The site on this target, a subtilisin inhibitor domain-containing protein from Actinophytocola, posed a problem of mixed chemistry. A helix exposed valine and methionine among charged and histidine side chains, next to a loop carrying aspartate and proline, so a binder had to cover nonpolar surface while accommodating polar groups. All structures and binding effects described here, however plausible, were computed and not measured.

Target sequence: MNLTRIGGALLAAALPFAVTGVASASTSTSLTLTLSSPDGVEEVVELECDPPGGSHPNAKSACVELHMAQGDFDKLADHQPSASCTMEYRPLTAEARGTWHGNPADWRHEFGNDCTLRAATGSVFRF

Starting binder: QFDVDISGLSDDNKEYVELYLEKMDDYFKYQARDESEEERERIFRQFMQGLRELVERLRRREQQ

Folding the sequences together gives this model.
Amino acid sequence: MNLTRIGGALLAAALPFAVTGVASASTSTSLTLTLSSPDGVEEVVELECDPPGGSHPNAKSACVELHMAQGDFDKLADHQPSASCTMEYRPLTAEARGTWHGNPADWRHEFGNDCTLRAATGSVFRF
Amino acid sequence: QFDVDISGLSDDNKEYVELYLEKMDDYFKYQARDESEEERERIFRQFMQGLRELVERLRRREQQ
């Protein structure tokens, strides 16, 4: 991928161009997960899977739950314990963008409150 | 057979696979108790497919 740091500076134009870090990311899972509210609070984490990583505080559980849903964010709810949620309206928007097993991922969903978000998404948006 | 061989994986990746198995077991104990046997079998096959894909991806990365 062409996002690797190309030696930018300068002095000896004959410096060998080193791109060794690029080869490891070609078919992995790399997701940017965003959770936002009307109050202007926004939380963003990076999630990598296989092995789990990124800035996600629960990366291992999130990756397992995504594998159980076969990468379909709408199916995360099928694998969560039942929950009883209030009707309180404090909306949150959950968003996922990036790649899952090398394929584009682009998902966005608004939830009426934090309880319904957790019931629908489990560990994936617990950050 | 639904057994998956993890003997060659690193300790961290074994723990990752074991967490998958734990969540799978928890699902069948707590969430799927009222599901029909047909639905339970469908979900089990789905989870086993996901597990096989996970283990295969981990193996590929450890061989690099």

The binder met the target with two helices. Each mutant was compared with the parent sequence, the best design up to that point, and all swaps were in the binder.

## Mutant 1

Tyr16 was swapped to Ala, Glu53 to Ser and Arg61 to Leu. Tyr16 had lain against target Asp50, Pro52, Lys60, Cys63 and Val64, both it and Arg61 had hydrogen-bonded to Asp50, and Glu53 had lacked a steady partner. Predicted affinity fell sharply, and no reliable pose emerged. Losing the ring and both bonds probably unseated the binder.

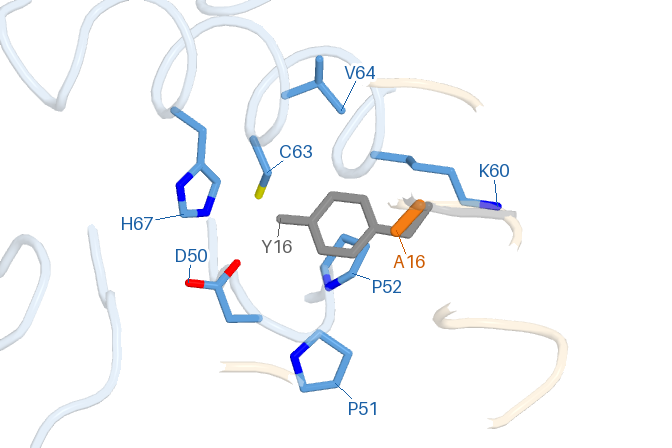
Tyr16 to Ala, overlaid on the parent's pose near target Asp50, Pro52 and Val64, with the old side chain gray, the new orange and target residues blue. Each close-up shows one of several predicted models, with close polar atoms joined by dashes; the discussion ignores those that don't recur across predictions.

## Mutant 2

The swaps were Leu19 to Ile and Phe47 to Val. Leu19 had touched target Lys60 and Val64, and Phe47 target Met68 and His79. Predicted affinity barely moved, and the parent stayed. Ile19 kept both partners while Val47 kept only Met68, suggesting that the ring's contact with His79 was dispensable.

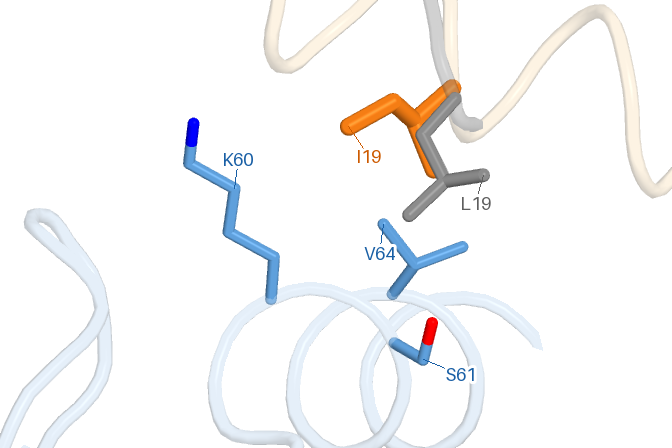
Leu19 to Ile beside target Lys60 and Val64.

## Mutant 3

This mutant combined Tyr16 to Phe, Lys23 to Gln and Gln46 to Arg. Tyr16 had bonded to target Asp50, Lys23 to target Glu65, and Gln46 to the target Met68 backbone. The swaps were predicted to weaken binding. All three links disappeared, and a new salt bridge from Arg46 to target Asp78 apparently did not compensate.

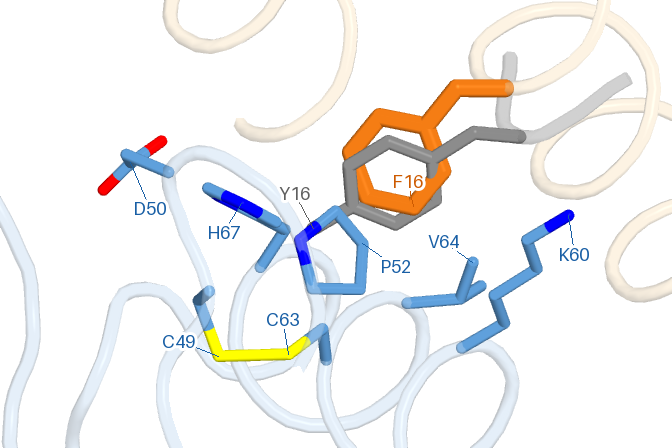
Tyr16 to Phe among target Asp50, Pro52 and His67.

## Mutant 4

Tyr20 went to His, Gln49 to Glu and Arg57 to Tyr. On the target, Tyr20 had covered Val64, His67 and Met68, Gln49 had grazed Gln70, and Arg57 had hydrogen-bonded to His101. Affinity was expected to stay about level. His20 left Met68 but bonded to His67, Glu49 had no stable contact, and Tyr57 moved onto Asp50, so gains and losses may have cancelled.

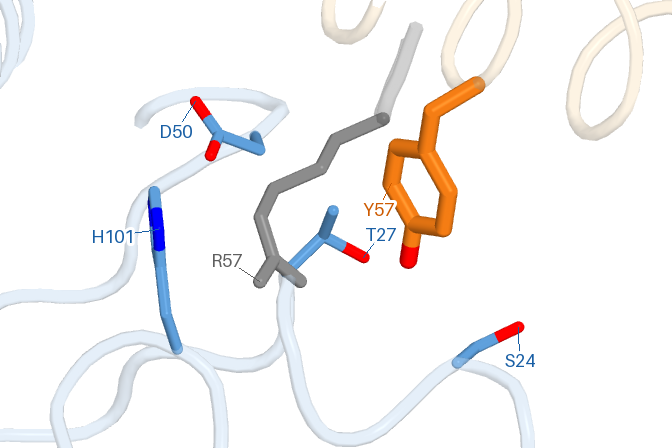
Arg57 to Tyr near target Asp50 and His101.

## Mutant 5

Leu19 to Met came with Tyr27 to Leu and Gln46 to Ile. The old residues had contacted, respectively, target Lys60 and Val64, His79, and the Met68 backbone. Little change in binding was predicted. Met19 added target Ser61 and Leu27 still met His79, while Ile46 gave up the backbone hydrogen bond, which thus seemed nonessential.

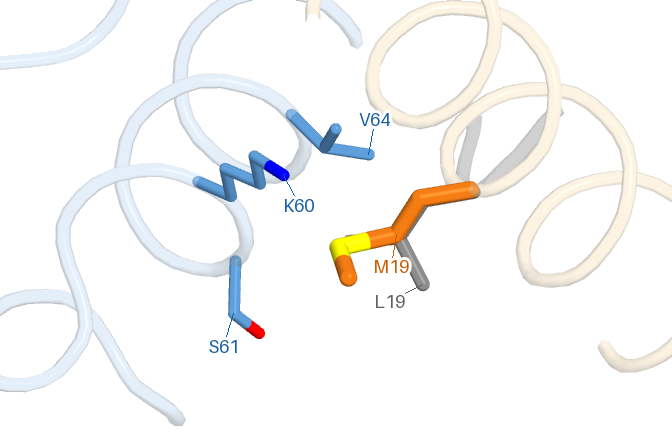
Leu19 to Met beside target Lys60, Ser61 and Val64.

## Mutant 6

Tyr27, which had rested on target His79, was swapped to Lys, and Leu54, on target His67, to Asn. The pair was expected to reduce affinity. Both partners were retained and Lys27 bonded to the target Asp78 backbone, but binder Tyr16 lost its bond to target Asp50. Polar replacements may have covered the histidines less well.

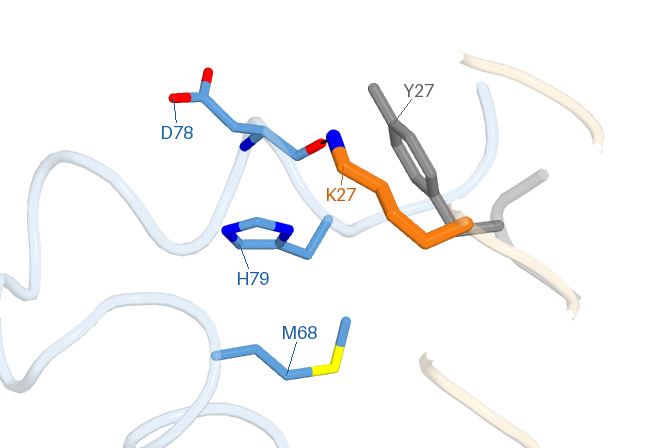
Tyr27 to Lys near target Met68, Asp78 and His79.

## Mutant 7

The swaps were Tyr20 to Ser and Lys23 to Val, two residues that had shared target Val64 and Met68. They were predicted to diminish binding severely, and the complex could not be modelled with confidence. The shorter side chains probably left this nonpolar patch uncovered.

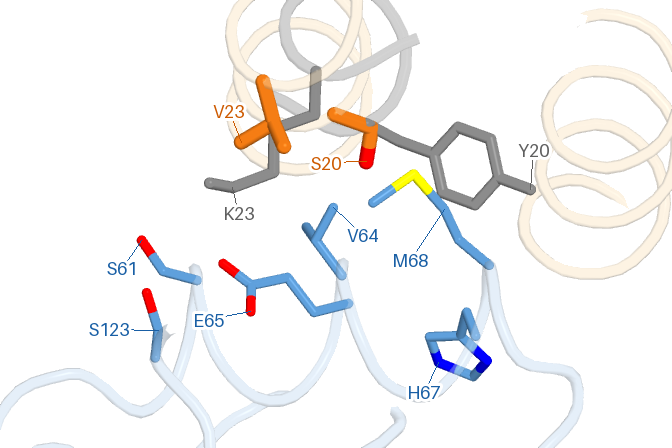
Lys23 to Val and Tyr20 to Ser near target Val64, Glu65, His67 and Met68.

## Mutant 8

Lys23 went to Phe and Leu58 to Ile. Lys23 had stretched across target Ser61, Val64, Glu65 and Met68, while Leu58 had brushed target Asp50. Predicted affinity held steady. Ile58 had no lasting contact, and Phe23 covered the same residues without the Glu65 salt bridge, implying that reach mattered more than charge there.

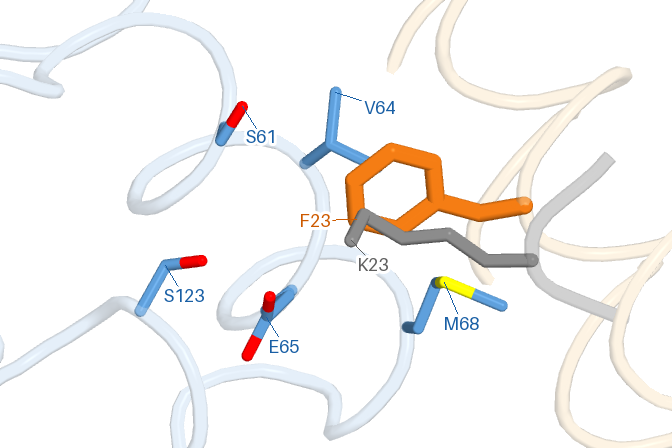
Lys23 to Phe over target Ser61, Val64, Glu65 and Met68.

## Mutant 9

Leu19, next to target Lys60 and Val64, was swapped to Val, and Phe47, next to target Met68 and His79, to Ile. No appreciable effect on binding was predicted. Only the His79 contact was lost, so smaller aliphatic side chains again appeared adequate in this parent.

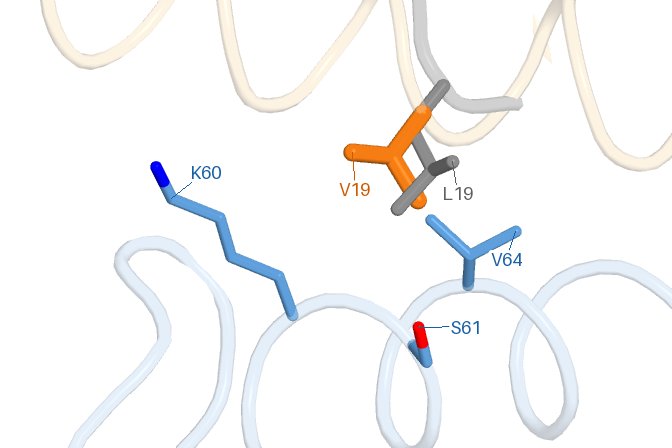
Leu19 to Val beside target Lys60 and Val64.

## Mutant 10

This mutant carried Gln31 to Asn, Gln46 to Lys and Arg57 to Tyr. The old residues had met, respectively, target Gln80 and Pro81, the Met68 backbone, and His101. Predicted affinity fell. Asn31 kept only Pro81, Lys46 paired with target Asp78, and Tyr57 touched His101 without hydrogen-bonding. As in mutant 3, a salt bridge to Asp78 seemingly failed to offset the losses.

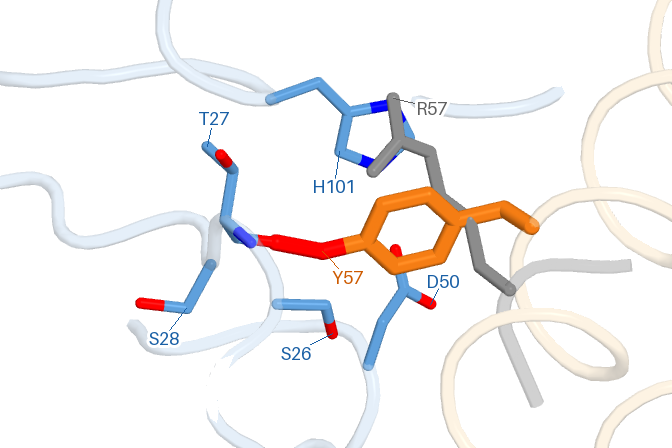
Arg57 to Tyr near target Thr27, Asp50 and His101.

## Mutant 11

Tyr20 to Glu was paired with Met24 to Asn. Tyr20 had spanned target Val64, His67 and Met68, and Met24 had just reached Met68. The swaps were expected to reduce affinity greatly, and no dependable pose resulted. Burying a carboxylate and an amide against nonpolar surface would probably be costly.

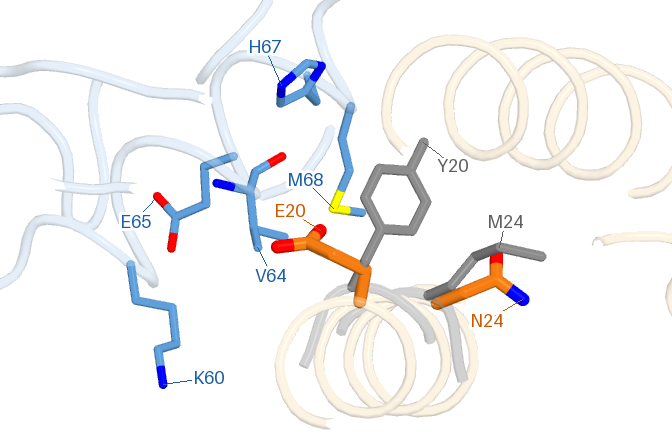
Tyr20 to Glu and Met24 to Asn, overlaid on the parent's pose near target Val64, His67 and Met68.

## Mutant 12

Tyr16 was swapped to Asn and Lys23 to Ile. Tyr16 had bridged the target's Asp50 loop and Val64 helix, and Lys23 had lain farther along that helix. A steep drop in affinity was predicted, with the binder's placement uncertain. As with Ala, a short residue at position 16 probably could not span the gap, although Ile23 may have contributed.

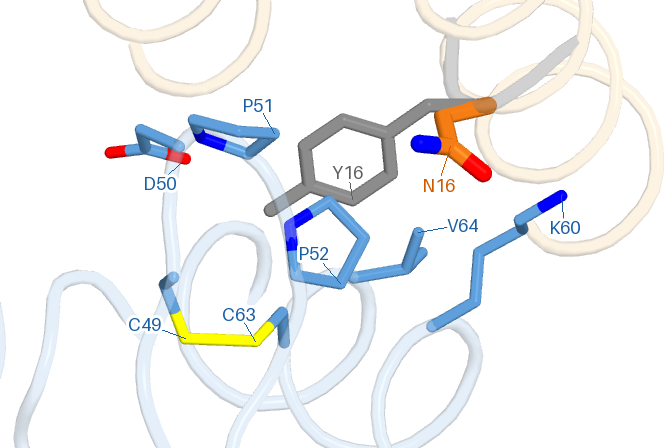
Tyr16 to Asn, overlaid on the parent's pose near target Asp50, Pro52 and Val64.

## Mutant 13

The swaps were Glu15 to Asp, Tyr20 to His and Arg61 to Asn. On the target, Glu15 had grazed Lys60, Tyr20 had covered Val64, His67 and Met68, and Arg61 had bonded to the Asp50 backbone. The combination was predicted to boost binding and became the parent sequence.

Asp15 still grazed Lys60, His20 kept Val64 and His67, and Asn61 barely reached target Pro51. Binder Leu54 gained target Asp50 and binder Gln31 gained target His79, while binder Lys23 lost its salt bridge. A small repositioning may have helped, but no single swap could be credited.

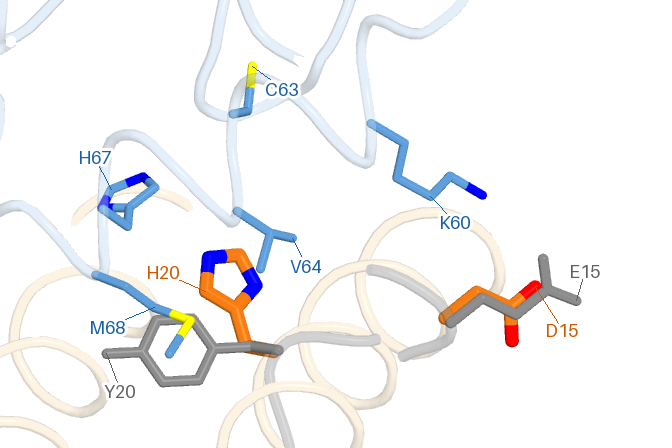
Tyr20 to His and Glu15 to Asp near target Lys60, Val64 and His67.

## Mutant 14

His20, on target Val64 and His67, went to Phe, and Arg57 went to Tyr. In this parent, Arg57 had formed a salt bridge with target Asp50 besides bonding to target His101. The swaps were predicted to diminish binding. Phe20 added target Met68 and Tyr57 bonded to the target Thr27 backbone, but both arginine links vanished. The salt bridge, not seen in the starting design, may explain why Tyr57 had been tolerated in mutant 4.

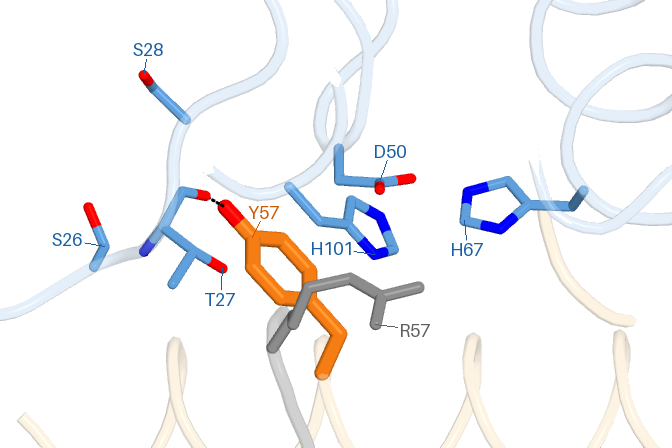
Arg57 to Tyr near target Thr27, Asp50 and His101.

## Mutant 15

Arg57 to Gln was combined with Asn61 to Asp. Arg57 had engaged target Thr27, Asp50 and His101, while Asn61 had skimmed target Pro51. Predicted affinity plunged. Gln57 only brushed target Ser24, Ala25 and Ser26, and Asp61 lay near Asp50. Removing a positive charge and adding a negative one beside that carboxylate was the likely cause.

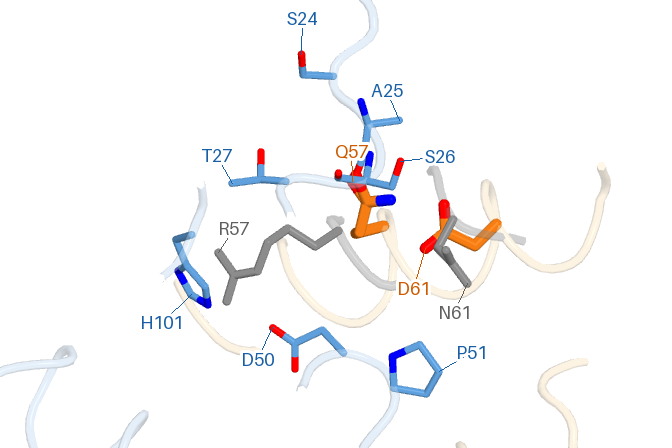
Arg57 to Gln and Asn61 to Asp near target Ser24, Asp50, Pro51 and His101.

## Mutant 16

Asn13 was swapped to Thr, His20 to Leu and Phe47 to Ile. On the target, Asn13 had grazed Pro51, His20 had touched Val64 and His67, and Phe47 had met Met68 and His79. The mutant was predicted to weaken binding greatly. Leu20 kept both partners, but Thr13 and Ile47 made no steady contact, and binder Arg57 lost its bond to target His101. Unlike in mutant 9, Ile47 missed Met68, which may have contributed.

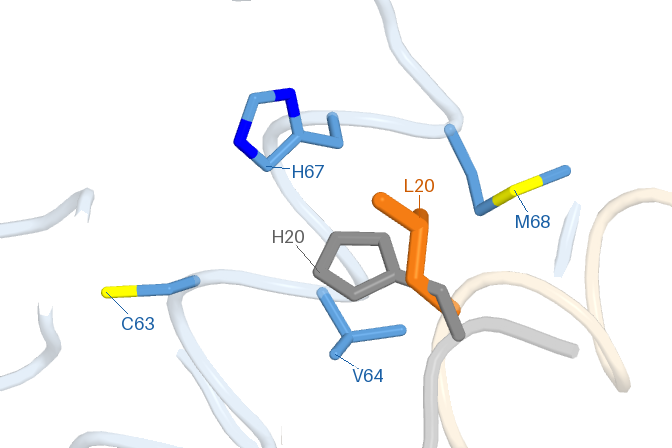
His20 to Leu near target Val64, His67 and Met68.

## Mutant 17

Leu19 to Ala accompanied His20 to Leu. Both old residues had touched target Val64, with Leu19 also on target Lys60 and His20 on target His67. The pair was expected to enhance affinity and was carried forward. Ala19 barely met Val64, while Leu20 covered Val64, His67 and Met68, and binder Met24 settled onto Met68. Fuller nonpolar packing was a plausible reason, though mutant 16 suggested that any benefit of Leu20 depended on the surrounding residues.

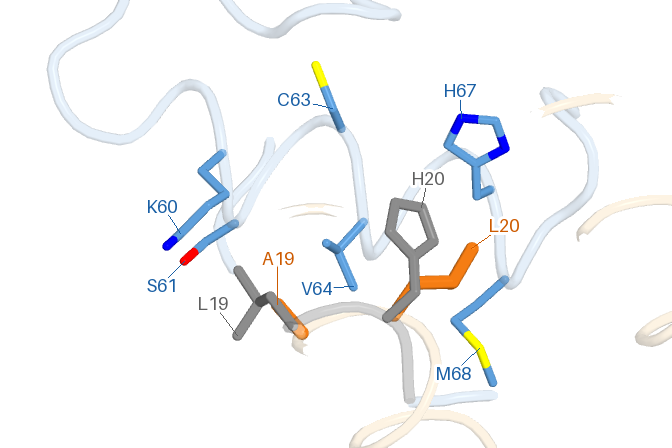
His20 to Leu and Leu19 to Ala near target Lys60, Val64, His67 and Met68.

## Mutant 18

Leu21 went to Arg and Gln31 to Ser. Leu21 had lacked a steady target partner, while Gln31 had touched target His79 and bonded to the target Gln80 backbone. Predicted affinity rose, and both swaps were kept. Neither new residue contacted the target consistently, so the contacts did not explain the gain.

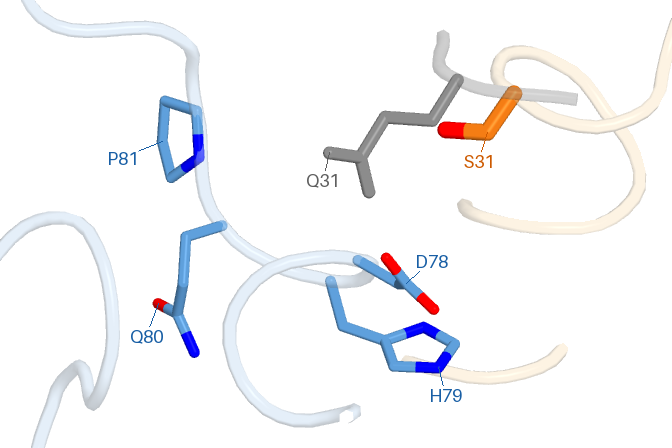
Gln31 to Ser near target His79, Gln80 and Pro81.

## What the predictions favored

Mutant 18 was the best design overall, with a confidently modelled interface and far stronger predicted binding than the start. It carried Asp15, Ala19, Leu20, Arg21, Ser31 and Asn61.

Final binder: QFDVDISGLSDDNKDYVEALREKMDDYFKYSARDESEEERERIFRQFMQGLRELVERLRRNEQQ

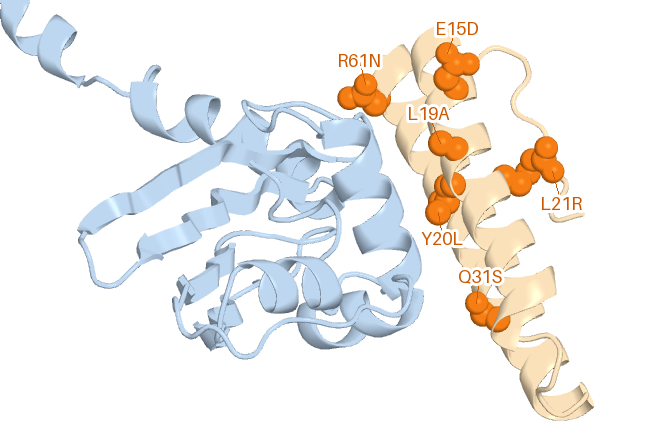
The final complex, with the target pale blue, the binder pale orange and side chains that differ from the start as orange spheres.

Since swaps always came in groups, single-position preferences remained inferences. The predictions favored tyrosine at binder position 16, packed between the target's loop and helix and hydrogen-bonded to Asp50 and His67, and arginine at 57, linking target Asp50 and His101. Target Val64, His67 and Met68 were best covered by binder Leu20 and a long side chain at 23, supported by hydrophobic residues at 24, 27, 47 and 54. Binder position 19 could be small, and position 31 needed no target contact. The predictions disfavored short residues at 16, serine or glutamate at 20, added negative charge beside target Asp50, and trading established contacts for a salt bridge to target Asp78.